The target is protein S100-A8.

Target sequence: MLTELEKALNSIIDVYHKYSLIKGNFHAVYRDDLKKLLETECPQYIRKKGADVWFKELDINTDGAVNFQEFLILVIKMGVAAHKKSHEESHKE

Starting binder sequence: QQEEEEEEEEEEEEELEEELEFLEDLLEFLEMMLESVDKMKAAYEKRLKKSGNPKEALWLMTRIYHYKQIREVVEMFVEKTMEEEEAAEAAMQ

Here is the predicted structure of the unmutated complex.
Amino acid sequence: MLTELEKALNSIIDVYHKYSLIKGNFHAVYRDDLKKLLETECPQYIRKKGADVWFKELDINTDGAVNFQEFLILVIKMGVAAHKKSHEESHKE
Amino acid sequence: QQEEEEEEEEEEEEELEEELEFLEDLLEFLEMMLESVDKMKAAYEKRLKKSGNPKEALWLMTRIYHYKQIREVVEMFVEKTMEEEEAAEAAMQ
Repeated sequence: MLTELEKALNSIIDVYHKYSLIKGNFHAVYRDDLKKLLETECPQYIRKKGADVWFKELDINTDGAVNFQEFLILVIKMGVAAHKKSHEESHKE
Repeated sequence: QQEEEEEEEEEEEEELEEELEFLEDLLEFLEMMLESVDKMKAAYEKRLKKSGNPKEALWLMTRIYHYKQIREVVEMFVEKTMEEEEAAEAAMQ
């Protein structure tokens, strides 16, 4: 009974845990784990900003790790960028 | 001298107008996300009320918690986008 939207939302949760489980604290993605996440899961227009810049931007509480809500900031920024590209294509067509 | 200043002002105004259009599209995108998240969360809440299986109930509560986290982040982006839109409008005056 899973819709495509439900599958997508569940996938976001699963992707976070894939990287947070690497060091045994499934509530935390550390700097080197974020780099792996960016290289594996994100398109070039996201990766080009660089892992250190993204980590500084996402680690809002500055505890040295990216929690799930901080990770969602990355996810939404990817969605914003994809939405902007889709809007530009509609104007051209 | 004055022509160069006028061309720079026209270029700056065009950039602000493009930014405002983007922010309006972004706000539409974020509002669509809020609606989808609310629908999915409500569906899981309805299932939870009817669940008689403790393992299913735990799974549903965990999913509802993650959807709540998603909603909170999307709301933050809505507020930020509205603030950026207001700032762009003020800069055009």

All structures here are computed, and every effect on binding is a judgment drawn from a model's assessment of the predicted interface, not a measurement.

What do V37A and H66Y do to the starting binder? Val37, in its first helix, has no lasting contact with the target, while His66, in the second, rests against the target's Ile13 and Phe68. Predicted binding is much stronger, and this variant becomes the incumbent, the design to beat. Tyr66 keeps those neighbors, adds the target's Tyr16 and His17, and hydrogen bonds to His17 and the backbone of Phe26. Ala37 only grazes the target's Leu9. The longer, hydroxyl-tipped ring is the likelier cause, although the trial does not separate the two mutations.

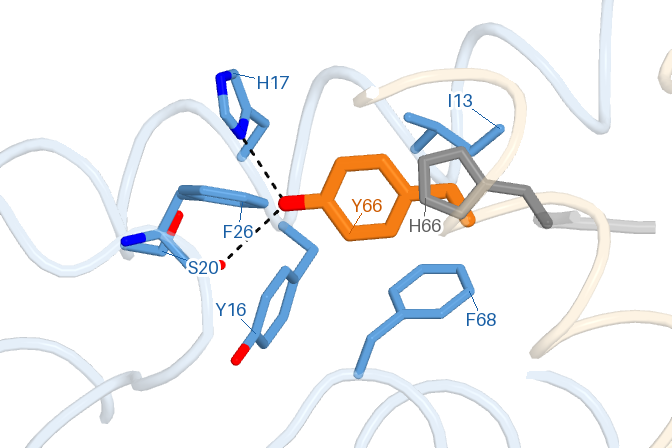
H66Y beside the target's Ile13, Tyr16, His17, Phe26 and Phe68, with the old side chain gray, the new one orange and target residues blue. Here and below, any dashes link polar atoms that lie close in one sampled model; the text goes by what most predictions agree on, which may be fewer bonds.

How does the incumbent respond to T62S and Y66H? Thr62 brushes the target's His17, and Tyr66 makes the contacts just described. The variant underperforms in silico by a wide margin. Ser62 brushes His17 as before. His66 still hydrogen bonds to that residue but misses the target's Tyr16 and Phe26 backbone, which suggests that tyrosine's extra reach matters.

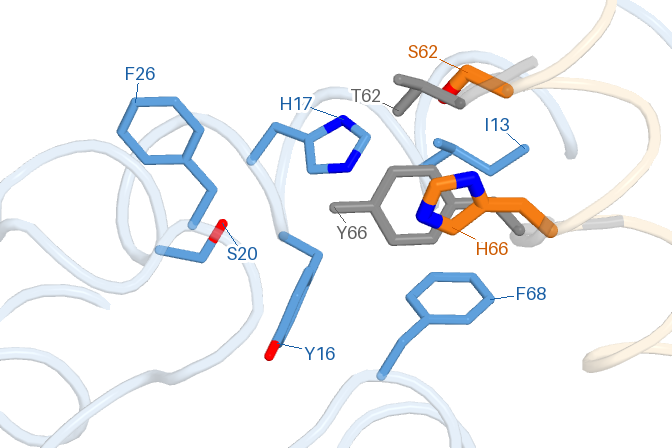
Y66H and T62S with the target's Ile13, Tyr16, His17, Phe26 and Phe68.

What follows from S36F and M76Q? Ser36, in the first helix, sits against the target's Leu5, and Met76, in the second, against its Ile73. The predicted effect is strongly negative, and the model cannot place the binder reliably. Phenylalanine may be too bulky for serine's spot, or polar glutamine may be a poor partner for isoleucine, but there are no dependable contacts to settle it.

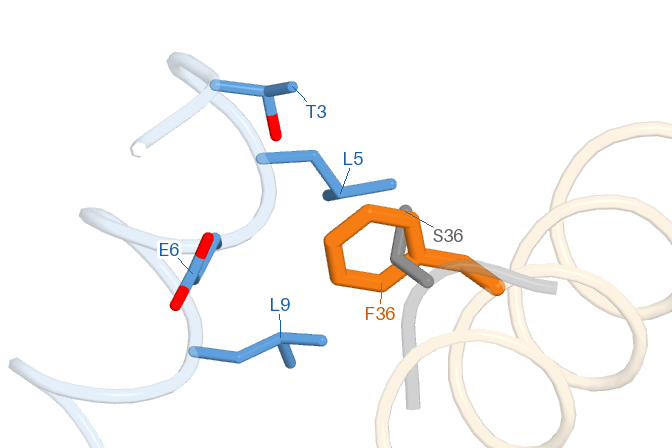
S36F near the target's Thr3, Leu5, Glu6 and Leu9.

And if Y66H is paired with V73Q? Tyr66 spans the target's Ile13, Tyr16, His17 and Phe68, while Val73, two turns along, meets its Gln69 and Leu72. The modelled interface deteriorates sharply. His66 again falls short of Tyr16 and the Phe26 backbone, and Gln73 retains only Leu72. The shorter ring is a recurring suspect, though a polar amide beside leucine may add to the cost.

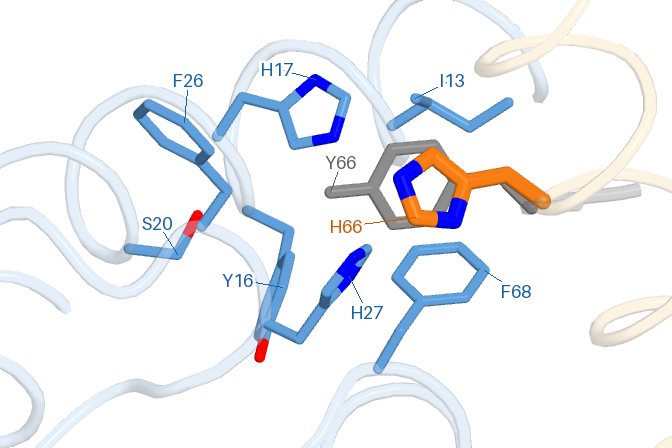
Y66H among the target's Ile13, Tyr16, His17, Phe26, His27 and Phe68.

How do Y66F and E72S fare? Tyr66 hydrogen bonds to the target's His17 and Phe26 backbone, and Glu72 to the target's Gln69. Predicted binding is far weaker, with no trustworthy arrangement of the complex. Phenylalanine lacks tyrosine's hydroxyl and serine lacks glutamate's reach, so lost hydrogen bonds at either position could be responsible.

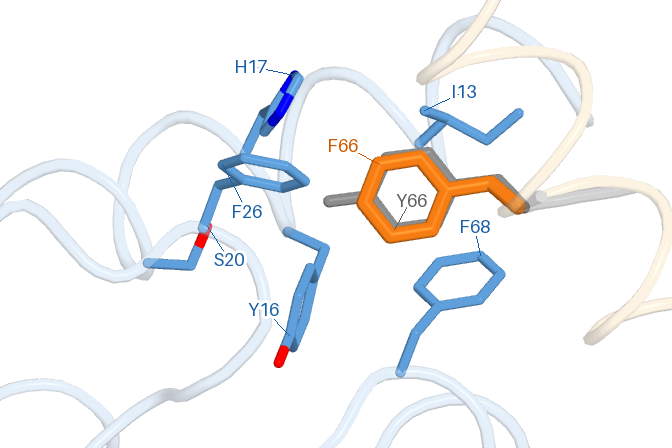
Y66F beside the target's Ile13, Tyr16, His17, Phe26 and Phe68.

What comes of E17L, E18N and Y67H? In the first helix, Glu17 makes no regular target contact and Glu18 skims the target's His87 and His91. In the second, Tyr67 lies on the target's Leu9 and Ile13 and hydrogen bonds to its Asn10. This variant falls far behind the incumbent in silico. Leu17 stays clear of the target and Asn18 gains a hydrogen bond to His91, but His67 keeps only Ile13. The binder's Tyr66 also trades its bond to the target's Phe26 backbone for one to His27. The smaller ring at 67 probably covers this patch less well.

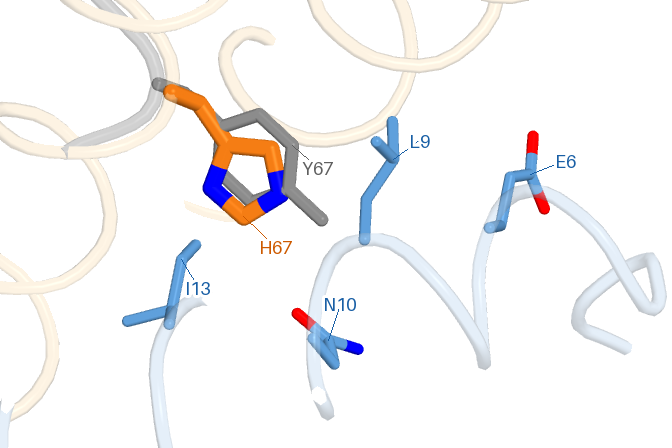
Y67H with the target's Glu6, Leu9, Asn10 and Ile13.

What happens with Y65M, Y67M and Q69D, all in the second helix? Tyr65 leans on the target's Phe26 and His27 and hydrogen bonds to the latter. Tyr67 engages the target's Leu9, Asn10 and Ile13, and the binder's Gln69 touches the target's Phe68 and hydrogen bonds to the target's Gln69. The predicted effect is negative. Asp69 preserves its predecessor's contacts, whereas both methionines make only glancing ones. A flexible chain with no hydroxyl seems a poor substitute for tyrosine at one or both sites.

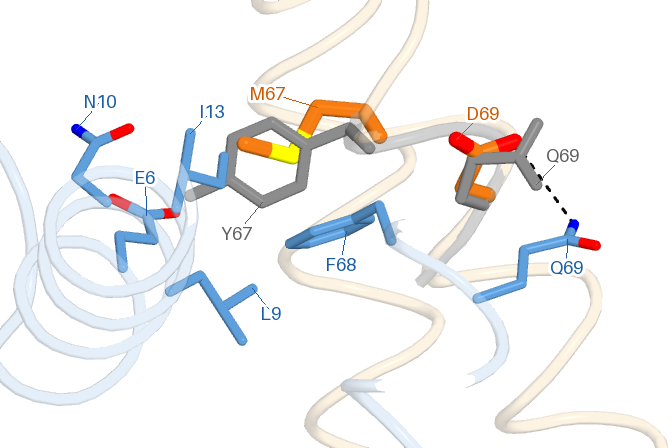
Q69D and Y67M with the target's Leu9, Asn10, Ile13, Phe68 and Gln69.

Where does the combination of E18N, D25E and Q69D lead? Glu18 skims the target's His87 and His91, Asp25 skims its His83 and His87, and the binder's Gln69 meets the target's Phe68 and Gln69. The modelled interface improves, and all three mutations pass into the new incumbent. Asn18 settles against His91 with a hydrogen bond, and Glu25, one carbon longer than aspartate, reaches His83 to form another. Asp69 keeps the same partners, so the better fit to the histidines is the more plausible explanation.

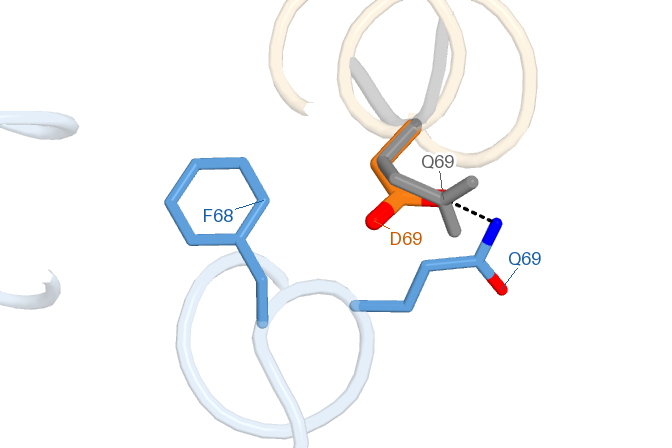
Q69D next to the target's Phe68 and Gln69.

What is the effect of E8T, K41R and Y67H? Glu8 and Lys41, in the first helix, have no persistent target partners, while Tyr67 contacts the target's Leu9, Asn10 and Ile13. Predicted binding weakens greatly, and the binder's placement becomes uncertain. Tyr67 is the only interface residue changed, making its loss the natural suspect, though the other mutations could act through the fold.

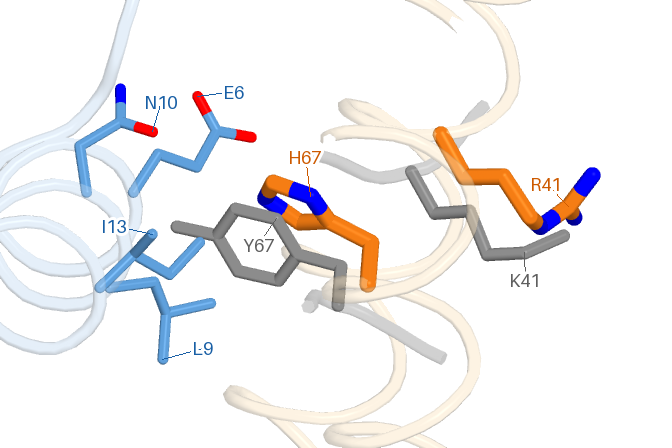
Y67H and K41R, shown with the target's Glu6, Leu9, Asn10 and Ile13.

How does the design take E21R and Y66L? Glu21 rests on the target's His87, and Tyr66 now lies against the target's Phe26 as well as its earlier partners. The variant heavily underperforms in silico. Arg21 loses touch with the target, and Leu66 holds only Ile13 and Phe68, with no hydrogen bonds. Leucine appears to serve the greasy part of this site but not its polar edge, and the charge reversal at 21 may also hurt.

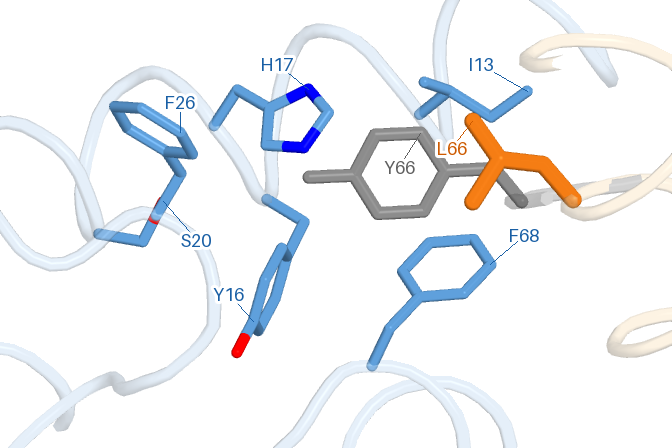
Y66L among the target's Ile13, Tyr16, His17, Phe26 and Phe68.

What about E21K, S36W and Y66P together? Glu21 contacts the target's His87, Ser36 its Leu5, and Tyr66 the site between its Ile13 and Phe26. The predicted effect is severely negative, leaving no credible model of the complex. Proline removes the aromatic ring and tends to disrupt a helix, tryptophan may crowd Leu5, and lysine reverses a charge. Any of these could contribute.

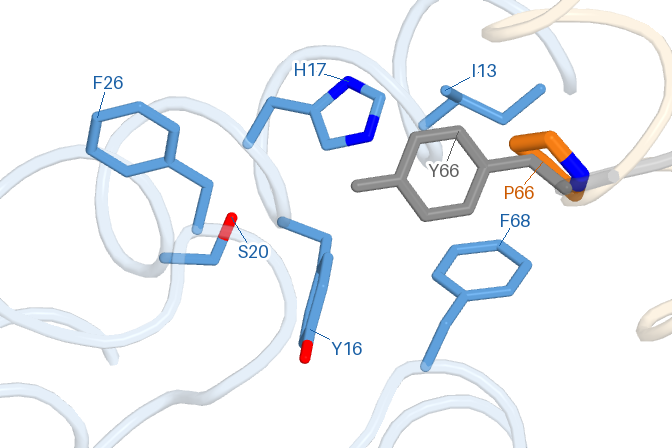
Y66P near the target's Ile13, Tyr16, His17, Phe26 and Phe68.

What changes with E14R and L30F? Both Glu14 and Leu30 lie in the first helix, and neither contacts the target consistently. The variant outperforms the incumbent in silico and replaces it, carrying both mutations forward. Arg14 remains away from the interface, but Phe30 reaches the target's Ile76. The larger ring probably fills hydrophobic space that leucine leaves open, although an indirect contribution from Arg14 cannot be excluded.

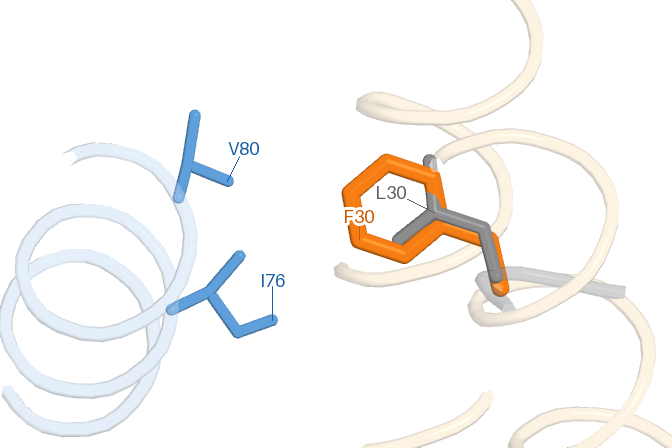
L30F beside the target's Ile76 and Val80.

How do E21Q, L26A and F77P play out? Glu21 touches the target's His87 and hydrogen bonds to its His91, Leu26 meets its Val80, and Phe77 covers its Ile73, Ile76 and Lys77. Predicted binding is much weaker, and the model finds no convincing way to seat the binder. Two hydrophobic side chains shrink at once, and proline may distort the second helix, but the blame cannot be divided.

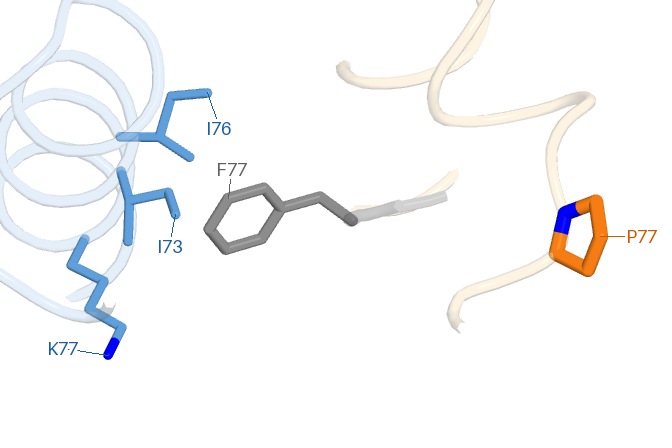
F77P, with the variant laid onto the incumbent's pose, near the target's Ile73, Ile76 and Lys77.

What results from W59F and Y67H? Trp59, in the second helix, has no steady partner on the target, while Tyr67 lies across the target's Leu9 and Ile13 and bonds to its Asn10. The modelled interface deteriorates. Phe59 stays out of contact, and His67 only grazes tyrosine's three partners. The binder's neighboring Thr62, Tyr65 and Tyr66 also shed contacts. As with the other replacements at 67, losing tyrosine's reach seems costly, though Phe59 might play a part.

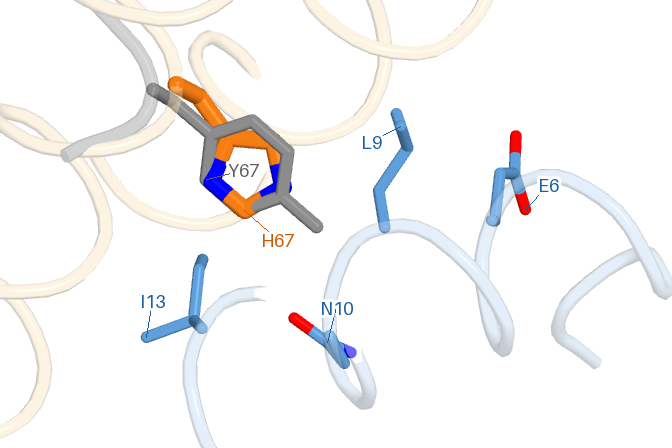
Y67H beside the target's Glu6, Leu9, Asn10 and Ile13.

How do F29G and D69Q compare with the incumbent? Phe29, in the first helix, touches the target's Leu5, and Asp69 contacts the target's Phe68 and Gln69. Predicted binding is essentially unchanged, so the incumbent stays. Gly29 gives up Leu5, while the restored glutamine makes the same contacts as aspartate. Unless the two effects cancel, Phe29 looks dispensable and position 69 accepts either residue. The binder's Met33 and Ser36 also touch Leu5, which may cushion the loss.

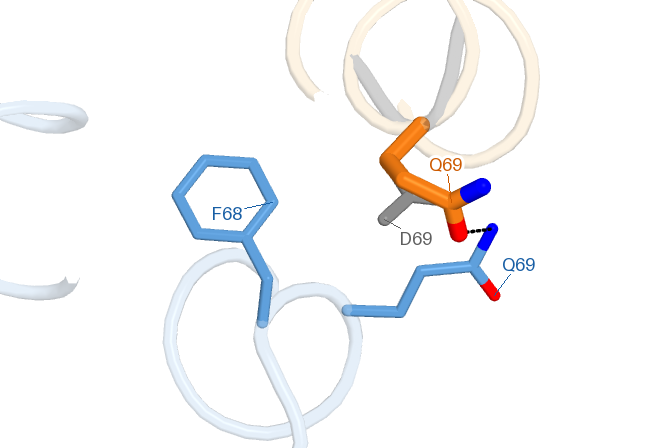
D69Q with the target's Phe68 and Gln69.

What do F30V, T62Y and E72R bring? Phe30 lies against the target's Ile76, Thr62 against its Phe26, and Glu72 hydrogen bonds to its Gln69. The predicted effect is strongly negative, and the modelled complex is too uncertain for its contacts to be read. Valine may fall short of Ile76, tyrosine may crowd the Phe26 loop, and arginine may not reproduce glutamate's hydrogen bond.

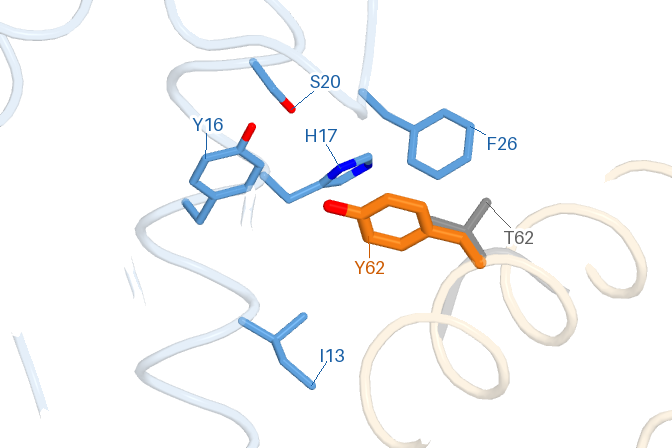
T62Y, with the variant laid onto the incumbent's pose, near the target's Ile13, Tyr16, His17, Ser20 and Phe26.

The best design overall carries E14R, E18N, D25E, L30F, V37A, H66Y and Q69D. It far outperforms the starting binder in silico, and its interface is predicted with confidence.

Final binder sequence: QQEEEEEEEEEEERELENELEFLEELLEFFEMMLESADKMKAAYEKRLKKSGNPKEALWLMTRIYYYKDIREVVEMFVEKTMEEEEAAEAAMQ

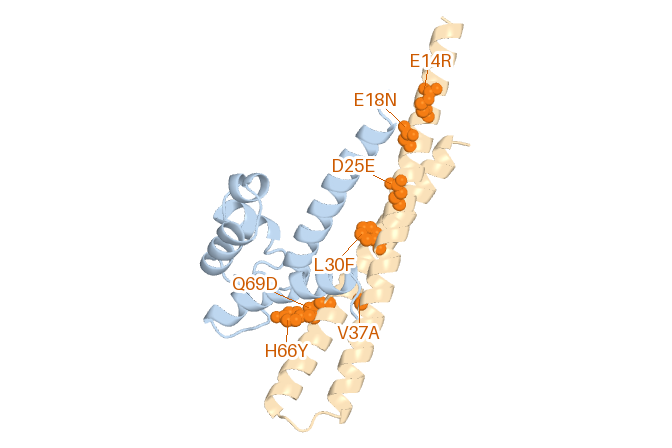
The whole final complex, with the target pale blue, the binder pale orange and the side chains that differ from the start as orange spheres.

Against S100-A8, the predictions favor tyrosines at binder positions 66 and 67, each combining a broad ring with hydrogen bonding. Tyr66 lies among the target's Ile13, Tyr16 and Phe68 and bonds to its His17 and Phe26 backbone. Tyr67 covers the target's Leu9 and Ile13 and bonds to its Asn10. Every variant replacing either tyrosine does worse in silico, though always alongside other mutations. Tyr65 makes a similar mixed contact with the target's Phe26 and His27.

Along the target's Leu72, Ile73, Ile76 and Val80, the favored design offers hydrophobic side chains: Leu26, Phe30, Ile70, Val73, Met76 and Phe77. The target's His83, His87 and His91 appear to suit polar partners of the right length, here the binder's Asn18, Glu21 and Glu25. The target's Gln69 takes hydrogen bonds from the binder's Glu72 and from either aspartate or glutamine at 69.

With the caution that these changes come only in combinations, the predictions argue against proline in the second helix, large aromatics at binder positions 36 and 62, positive charge at 21 and 72, and smaller or more polar residues along the hydrophobic stretch.